An isoleucine on one strand of the Methanosphaera desulfoferrodoxin ferrous iron-binding domain-containing protein offered a binder two things at once: a greasy side chain to lean on and a backbone to hydrogen bond with. Around it lay loops rich in glutamate. A series of nanobody variants was ranked against this site. Nothing was tested at the bench, so every structure and every effect on binding is a model's prediction.

The target sequence was: MVDFDFTNIIQCKNSGNVMELIYPGPTVDVNHVNIVEAKTEGEGEAKHLPVITRVDDGYTVKVGDIEHPMDEDHYIAVIEIIADGQVHKQYLKPGDKPEATFKIPEAENITAREFCTKHGLWQV

The starting nanobody, numbered sequentially along the chain like the target, was: QLQLVESGGGLVQAGGSMRLSCAASGSISNRYMGWHRQAPGKQRELVAAIVSSATKYDDSVKGRFTISRDNTKNTVYLQMNSLKVEDTAVYYCARLRYINSPSAYWGQGTQVTVSS

Co-folded model of the target and the binder:
Amino acid sequence: MVDFDFTNIIQCKNSGNVMELIYPGPTVDVNHVNIVEAKTEGEGEAKHLPVITRVDDGYTVKVGDIEHPMDEDHYIAVIEIIADGQVHKQYLKPGDKPEATFKIPEAENITAREFCTKHGLWQV
Amino acid sequence: QLQLVESGGGLVQAGGSMRLSCAASGSISNRYMGWHRQAPGKQRELVAAIVSSATKYDDSVKGRFTISRDNTKNTVYLQMNSLKVEDTAVYYCARLRYINSPSAYWGQGTQVTVSS
Repeated sequence: MVDFDFTNIIQCKNSGNVMELIYPGPTVDVNHVNIVEAKTEGEGEAKHLPVITRVDDGYTVKVGDIEHPMDEDHYIAVIEIIADGQVHKQYLKPGDKPEATFKIPEAENITAREFCTKHGLWQV
Repeated sequence: QLQLVESGGGLVQAGGSMRLSCAASGSISNRYMGWHRQAPGKQRELVAAIVSSATKYDDSVKGRFTISRDNTKNTVYLQMNSLKVEDTAVYYCARLRYINSPSAYWGQGTQVTVSS
């Protein structure tokens, strides 16, 4: 049995579509989807690991310490911050800066993740 | 609860160098780690922070202090060079929630005393 989390990211094996799992059914058909494991270290982490900074009335998330490319065929598609049980998202397009600022109060529990169209899901 | 134990503090003459170590009880690989310090009569202040290759330094130590880590040993280091009397403080290893966090899970601290 595959463990689920409401914030799990899944990917269709056939189409490559990347989706958020809102509600897990009784089983996940692992023949058709992968649960996307977030990377936390290793090759590419300098350009992918999100860096969270507290700013005046929110948080800025940059991807990463070394600025990630934002090309048509290789870019950061979404930056998410998960703060005290709420998920906040910024969708990005090629040409955008690979960063987002979220106007939210200081959180007790906070993390961030991003999806790179070539290198997958990264989380801190 | 991640436990943090600092070591390496002591007495050093101005202009000297010292390396602090912080051993963590668990993985630090994707965590914001750092060092804060508290001088007598002052508030605890961030000295340096690290996550992956991203670092942040207080302006007063930039160019003199270097934060680093060894994920295989779950250890964070603070290399302090060109020490000044003003660097005298208790130094605390910290697990931070974000790169510039003013608060964290704290170690017990290690005293650094810089004599003239």

The binder's CDR3 loop lay along the strand, with I99 pairing its backbone with that of the target's isoleucine, I52. CDR1 reached the target's T40, I52 and V124, while CDR2 met its E45, V51 and D65. Each design was made from the best one so far, called the reference, and compared with it.

The first design was S29→F/R97→L. The binder's S29, in CDR1, only grazed the target's T40 and E41, while R97, in CDR3, formed a salt bridge with target E106, hydrogen bonded to the A107 backbone and rested against E108. On this prediction, the pair would make binding weaker. The model could not place the variant reliably. Leucine can make neither of arginine's polar contacts, a plausible cost beside an acidic loop.

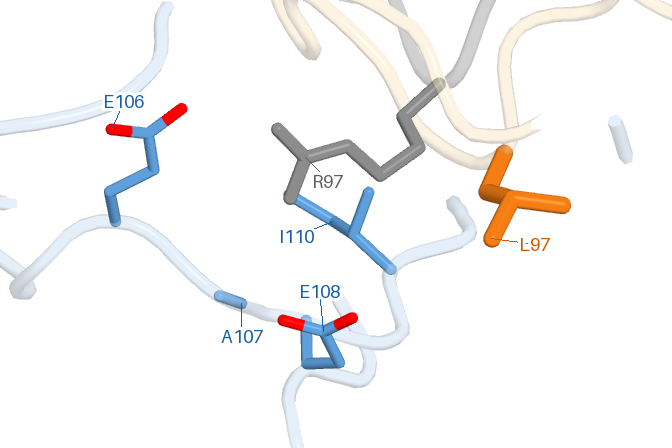
R97→L is overlaid on the reference pose, with the old side chain gray, the new one orange and target E106, A107, E108 and I110 blue. The close-ups each come from a single predicted structure, whose polar contacts are dashed; the discussion ignores those that don't recur across predictions.

Next came Y32→R/S52→T. The binder's Y32 hydrogen bonded to the target backbone at P50 and I52 and leaned on I52 and V124, while its S52 hydrogen bonded to target E45. The predicted change in binding was a decrease. No dependable structure emerged, though arginine seemed an awkward substitute for a ring lying on hydrophobic residues.

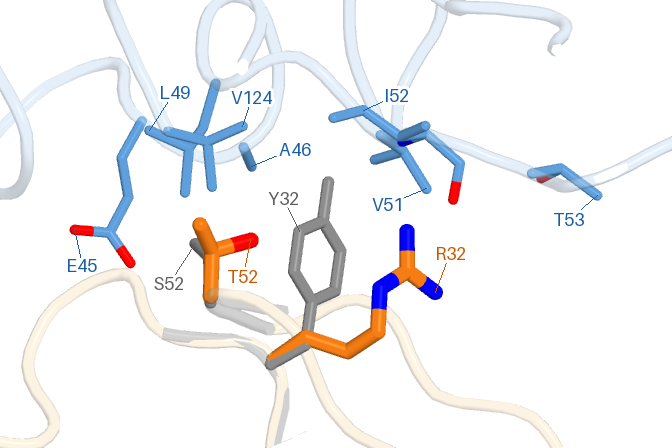
Y32→R/S52→T is overlaid on the reference pose near target E45, L49, I52 and V124.

S53→Y/Y98→D replaced a CDR2 serine that hydrogen bonded to target D65, and a CDR3 tyrosine that nestled against target I52, R54 and Y59 and hydrogen bonded to E106. The model rated it a probable impairment. Its pose was uncertain, but aspartate would both remove the ring and bring negative charge toward the target's E106.

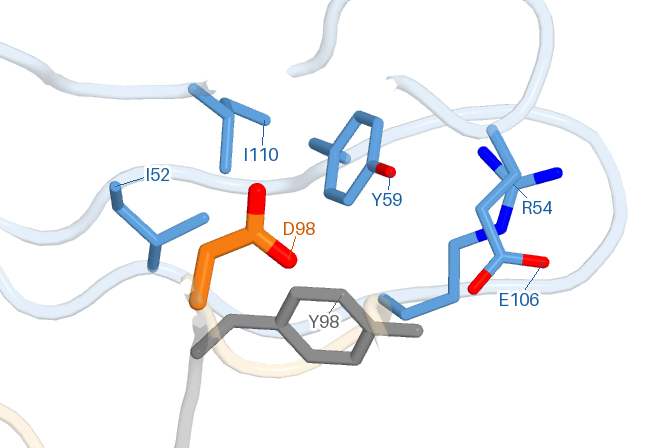
Y98→D is overlaid on the reference pose beside target I52, R54, Y59 and E106.

S29→H/Y98→F changed the same tyrosine, along with the serine at the edge of target T40 and E41. As predicted by the model, binding would be weaker. New contacts could not be assigned. Phenylalanine lacks the hydroxyl that can bond to target E106, which may have mattered, although the two substitutions could not be separated.

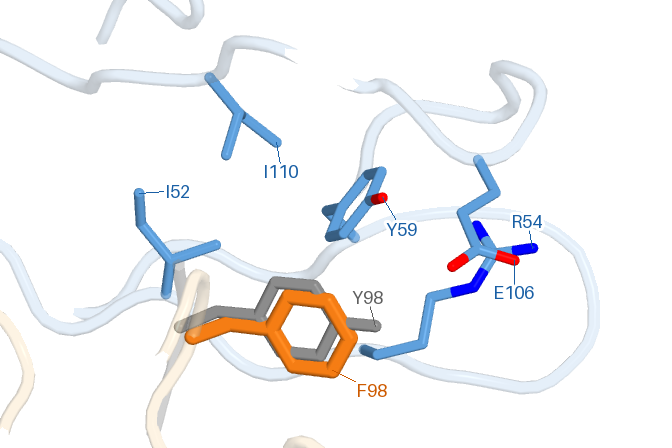
Y98→F is shown among target I52, R54, Y59 and E106.

S53→R/A54→L altered two CDR2 neighbors, the serine bonded to target D65 and an alanine resting on target V51 and D65. The computed effect was a decrease in binding, with no settled pose. Arginine could in principle pair with aspartate, but two larger side chains may have needed more room than the loop had.

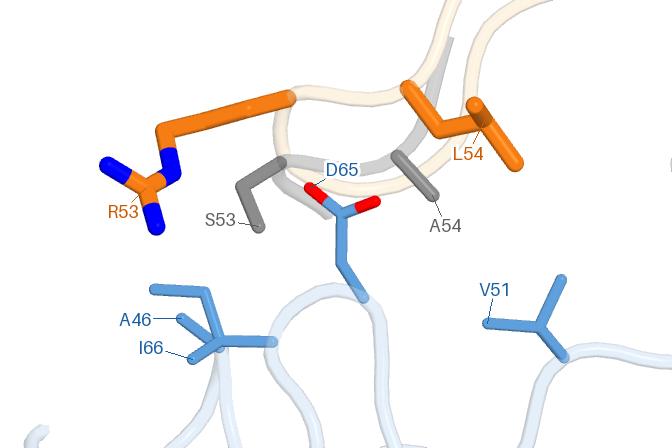
S53→R/A54→L is shown with target A46, V51, D65 and I66.

S29→T/R97→K changed the serine skimming target T40 and E41 and the arginine bridged to target E106. The model made this a probable improvement, and a large one, so it became the reference.

The binder's T29 still made only glancing contact. K97 gave up the salt bridge but hydrogen bonded to the target backbone at both A107 and E108, and lay against E108. Elsewhere, binder V51 met target V124, and binder S52 traded its packing against target E45 for contact with L49 and a bond to the T40 backbone. Binder Y32 lost its bond to target P50 and its packing against I52. Lysine may have let the nanobody settle differently while keeping a positive charge by the acidic loop, but neither substitution was tried alone.

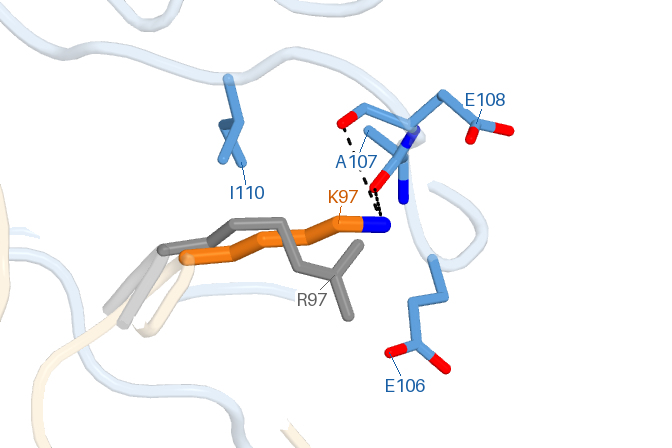
R97→K is shown beside target E106, A107, E108 and I110.

With T29 and K97 carried forward, N30→L/S53→K replaced an asparagine that hydrogen bonded to target T40 and a serine that now bonded to target E45 through both backbone and side chain. On this prediction, binding would be much weaker. The complex was poorly defined, so the loss of those two polar side chains remained only a possible cause.

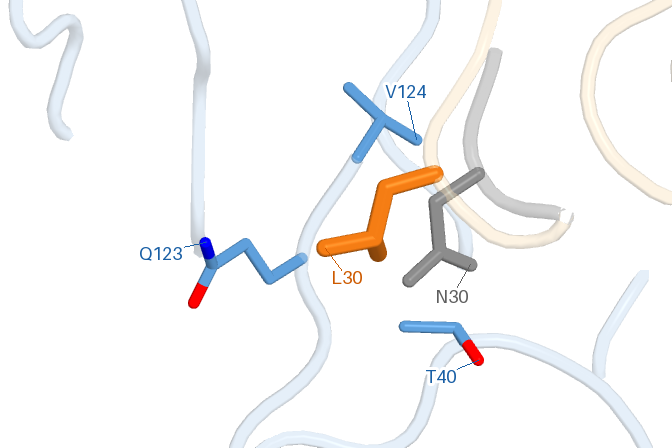
N30→L is shown near target T40, Q123 and V124.

S52→N/Y98→D changed the serine touching target T40 and L49 and the tyrosine seated against target I52, R54 and Y59. The predicted change was a large decrease in binding. No trustworthy pose was found. As with the earlier aspartate, a small acid probably made a poor stand-in for an aromatic ring.

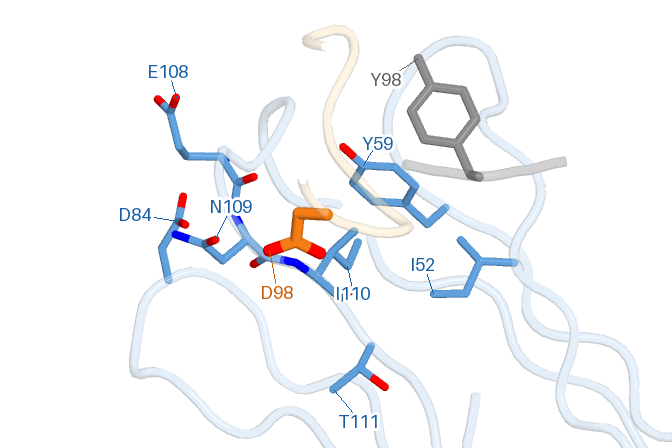
Y98→D is overlaid on the reference pose near target I52, Y59, E108 and I110.

S52→A/K97→R took the hydroxyl from that same serine and restored arginine where lysine had held the target backbone at A107 and E108. This was a probable impairment in the model, and a severe one. The variant could not be positioned with confidence. The result fitted a preference for lysine, though alanine would also forfeit the bond to target T40.

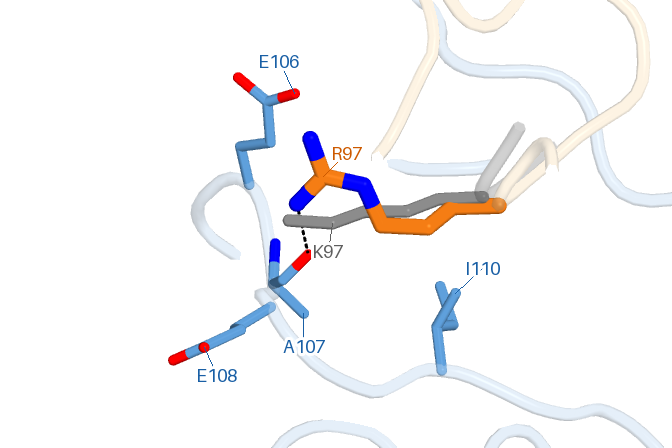
K97→R is shown beside target E106, A107 and E108.

S52→R/Y98→H again changed the binder's contacts with target T40 and L49 and with the patch around target Y59. The calculation indicated that binding would be far weaker, and left the geometry unresolved. Arginine may have crowded CDR2, while histidine offered a smaller, more polar ring than tyrosine.

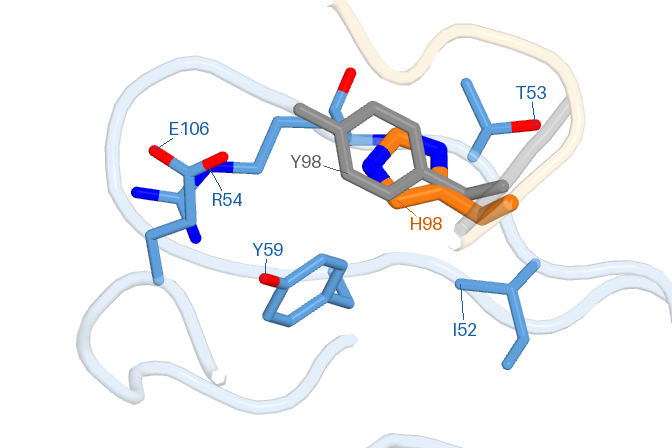
Y98→H is overlaid on the reference pose among target I52, R54, Y59 and E106.

T29→H/S52→G replaced the threonine that brushed target T40 and E41 and the serine that touched target T40 and L49. The computed change in binding was an increase, and this design became the reference.

The binder's H29 hydrogen bonded to target T40 and E41 and lay against E41, whereas G52 hardly reached target E45 and L49. Histidine appeared to span a gap that shorter side chains left open, and glycine may have eased the fit of CDR2. Histidine had also appeared in the losing design with Y98→F, so any benefit depended on the rest of the binder.

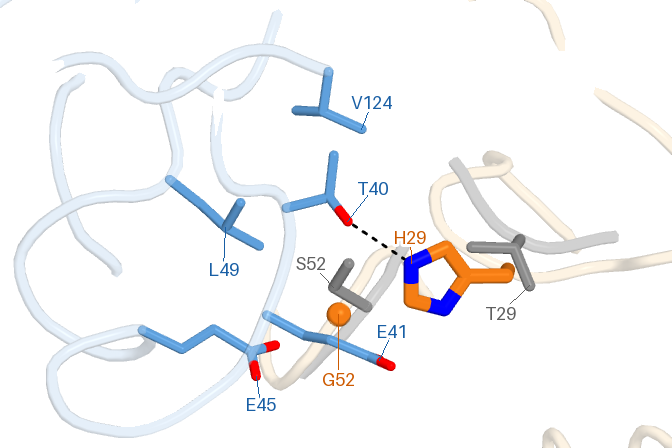
T29→H/S52→G is shown with target T40, E41, E45 and L49.

The reference now carried H29, G52 and K97. H29→K/I99→F changed the histidine bonded to target T40 and E41, and the isoleucine that lay on target V51 and T53 while pairing with the I52 backbone. The model judged it a probable impairment.

The binder's K29 formed a salt bridge with target E41, but its framework residue R69 lost one to the same glutamate. F99 kept the backbone bond and the contact with target V51 but lost T53. Binder K97 also let go of target E108, while N30 gained a bond to target T40. The new charge pair seemed merely to replace an existing one as other contacts slipped.

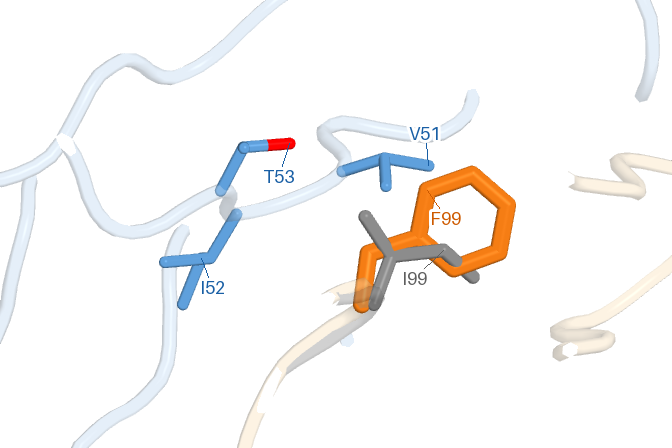
I99→F is shown against target V51, I52 and T53.

V51→F/Y98→E changed the binder's V51, which touched the target's own V51 and V124, and the tyrosine bonded to target E106. On this prediction, the pair would weaken binding greatly. There was no reliable structure to inspect, but phenylalanine may have been too bulky, and glutamate risked repulsion from the acidic loop.

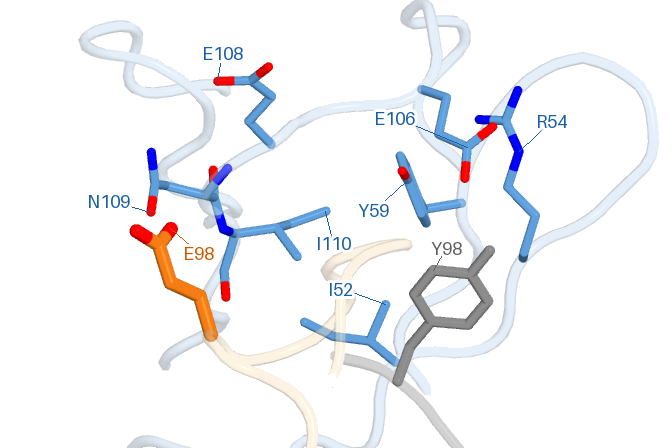
Y98→E is overlaid on the reference pose near target I52, R54, Y59, E106 and E108.

G52→S/Y98→L restored serine where glycine had skirted target E45 and L49, and replaced the ring lying against target I52, R54 and Y59. Predicted binding showed a steep decrease. The placement was doubtful. Hydrophobic character alone may not have sufficed at binder position 98, though losing the glycine could also have contributed.

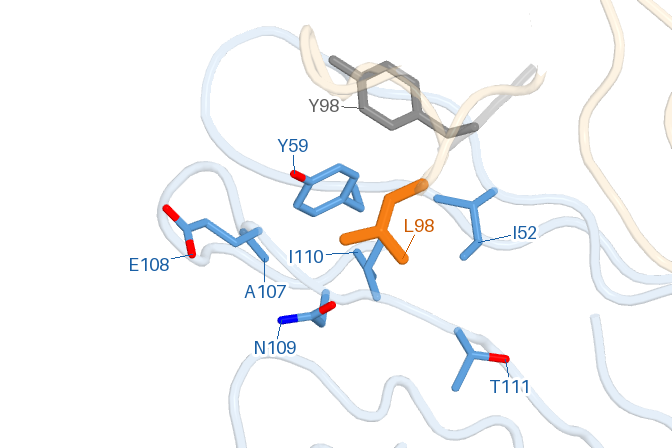
Y98→L is overlaid on the reference pose near target I52, Y59 and I110.

N30→W/K97→S replaced the asparagine resting on target T40 and the lysine bonded to the backbone of target E108. The model pointed to a probable impairment of large size, without a clear pose. Serine would lack lysine's reach and charge, and tryptophan might have been hard to accommodate.

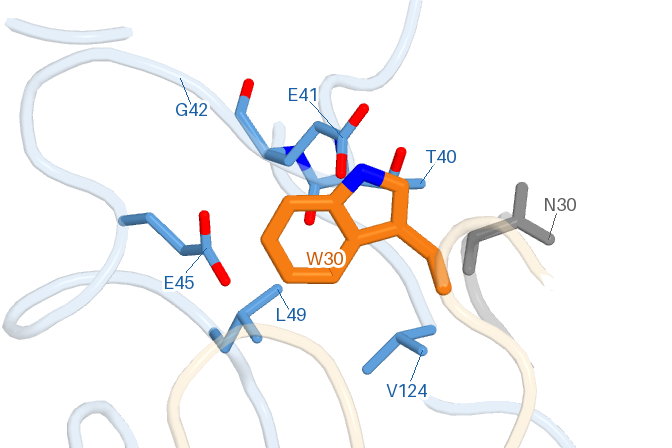
N30→W is overlaid on the reference pose near target T40, E41, E45 and L49.

G52→A/S53→D changed the glycine at the fringe of target E45 and L49 and the serine whose backbone bonded to E45. As modelled, these substitutions would make binding much weaker. The binder's A52 pressed against target E45 and L49, and D53 kept the backbone bond but put its negative charge close to E45. Repulsion between the two acids probably outweighed any benefit from added contact.

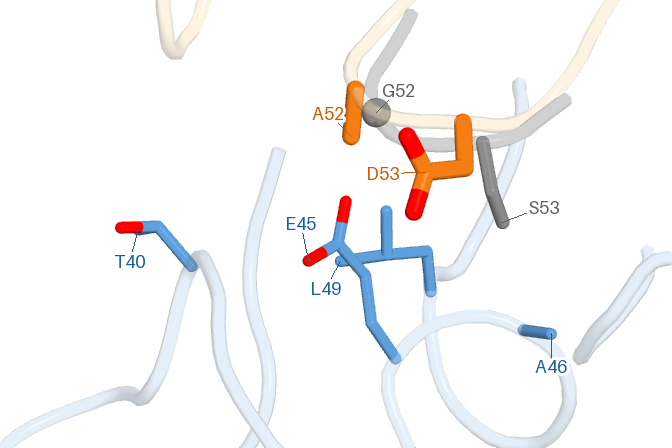
G52→A/S53→D is shown with target T40, E45, A46 and L49.

Y32→R/S53→A replaced the tyrosine that bonded to the target's I52 backbone and leaned on V124, together with the serine beside target E45. The computed change was a large decrease in binding. No contacts could be read with confidence. Alanine could in principle keep a backbone bond, so suspicion fell more on the arginine, which had also featured in an earlier loss.

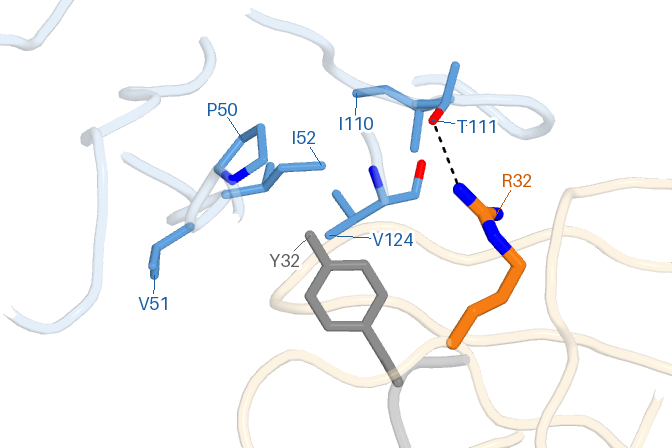
Y32→R is shown near target P50, V51, I52 and V124.

The best design overall carried S29→H/S52→G/R97→K. Its predicted binding was far better than the start's, and its modelled interface was moderately confident.

Its sequence was: QLQLVESGGGLVQAGGSMRLSCAASGSIHNRYMGWHRQAPGKQRELVAAIVGSATKYDDSVKGRFTISRDNTKNTVYLQMNSLKVEDTAVYYCARLKYINSPSAYWGQGTQVTVSS

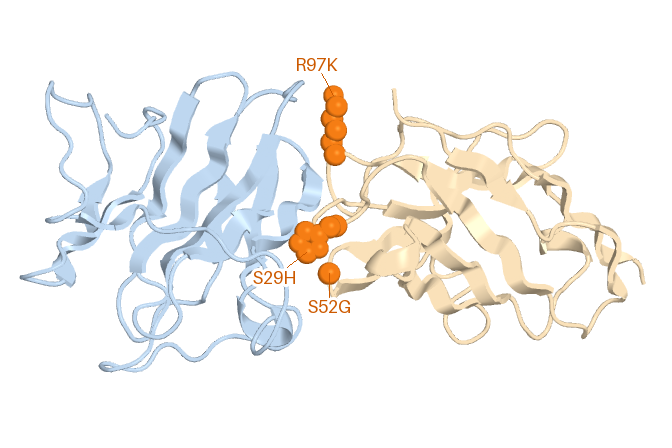
The final complex is shown with the target pale blue, the binder pale orange and the side chains that differ from the start as orange spheres.

The predictions favored a binder that followed the target's strand, with I99 and Y32 bonding to the backbone of target I52 and N100 to that of R54. Binder Y98 supplied a ring for target I52, R54 and Y59 and a hydrogen bond to E106. Every design that replaced either tyrosine fared worse, although substitutions always came in pairs, leaving individual preferences as inferences.

Around that core, the predictions favored lysine at binder position 97 to reach the backbone of target E108, histidine at 29 to bond with target T40 and E41, and a compact CDR2 of valine, glycine and serine at 51 to 53. The binder's framework helped too, with R69 and N71 engaging target E41. The changes to avoid, on these predictions, were bulky residues in CDR2 or at binder position 30, an uncharged residue at 97, and acids at 53 or 98, where the target already presented glutamates of its own.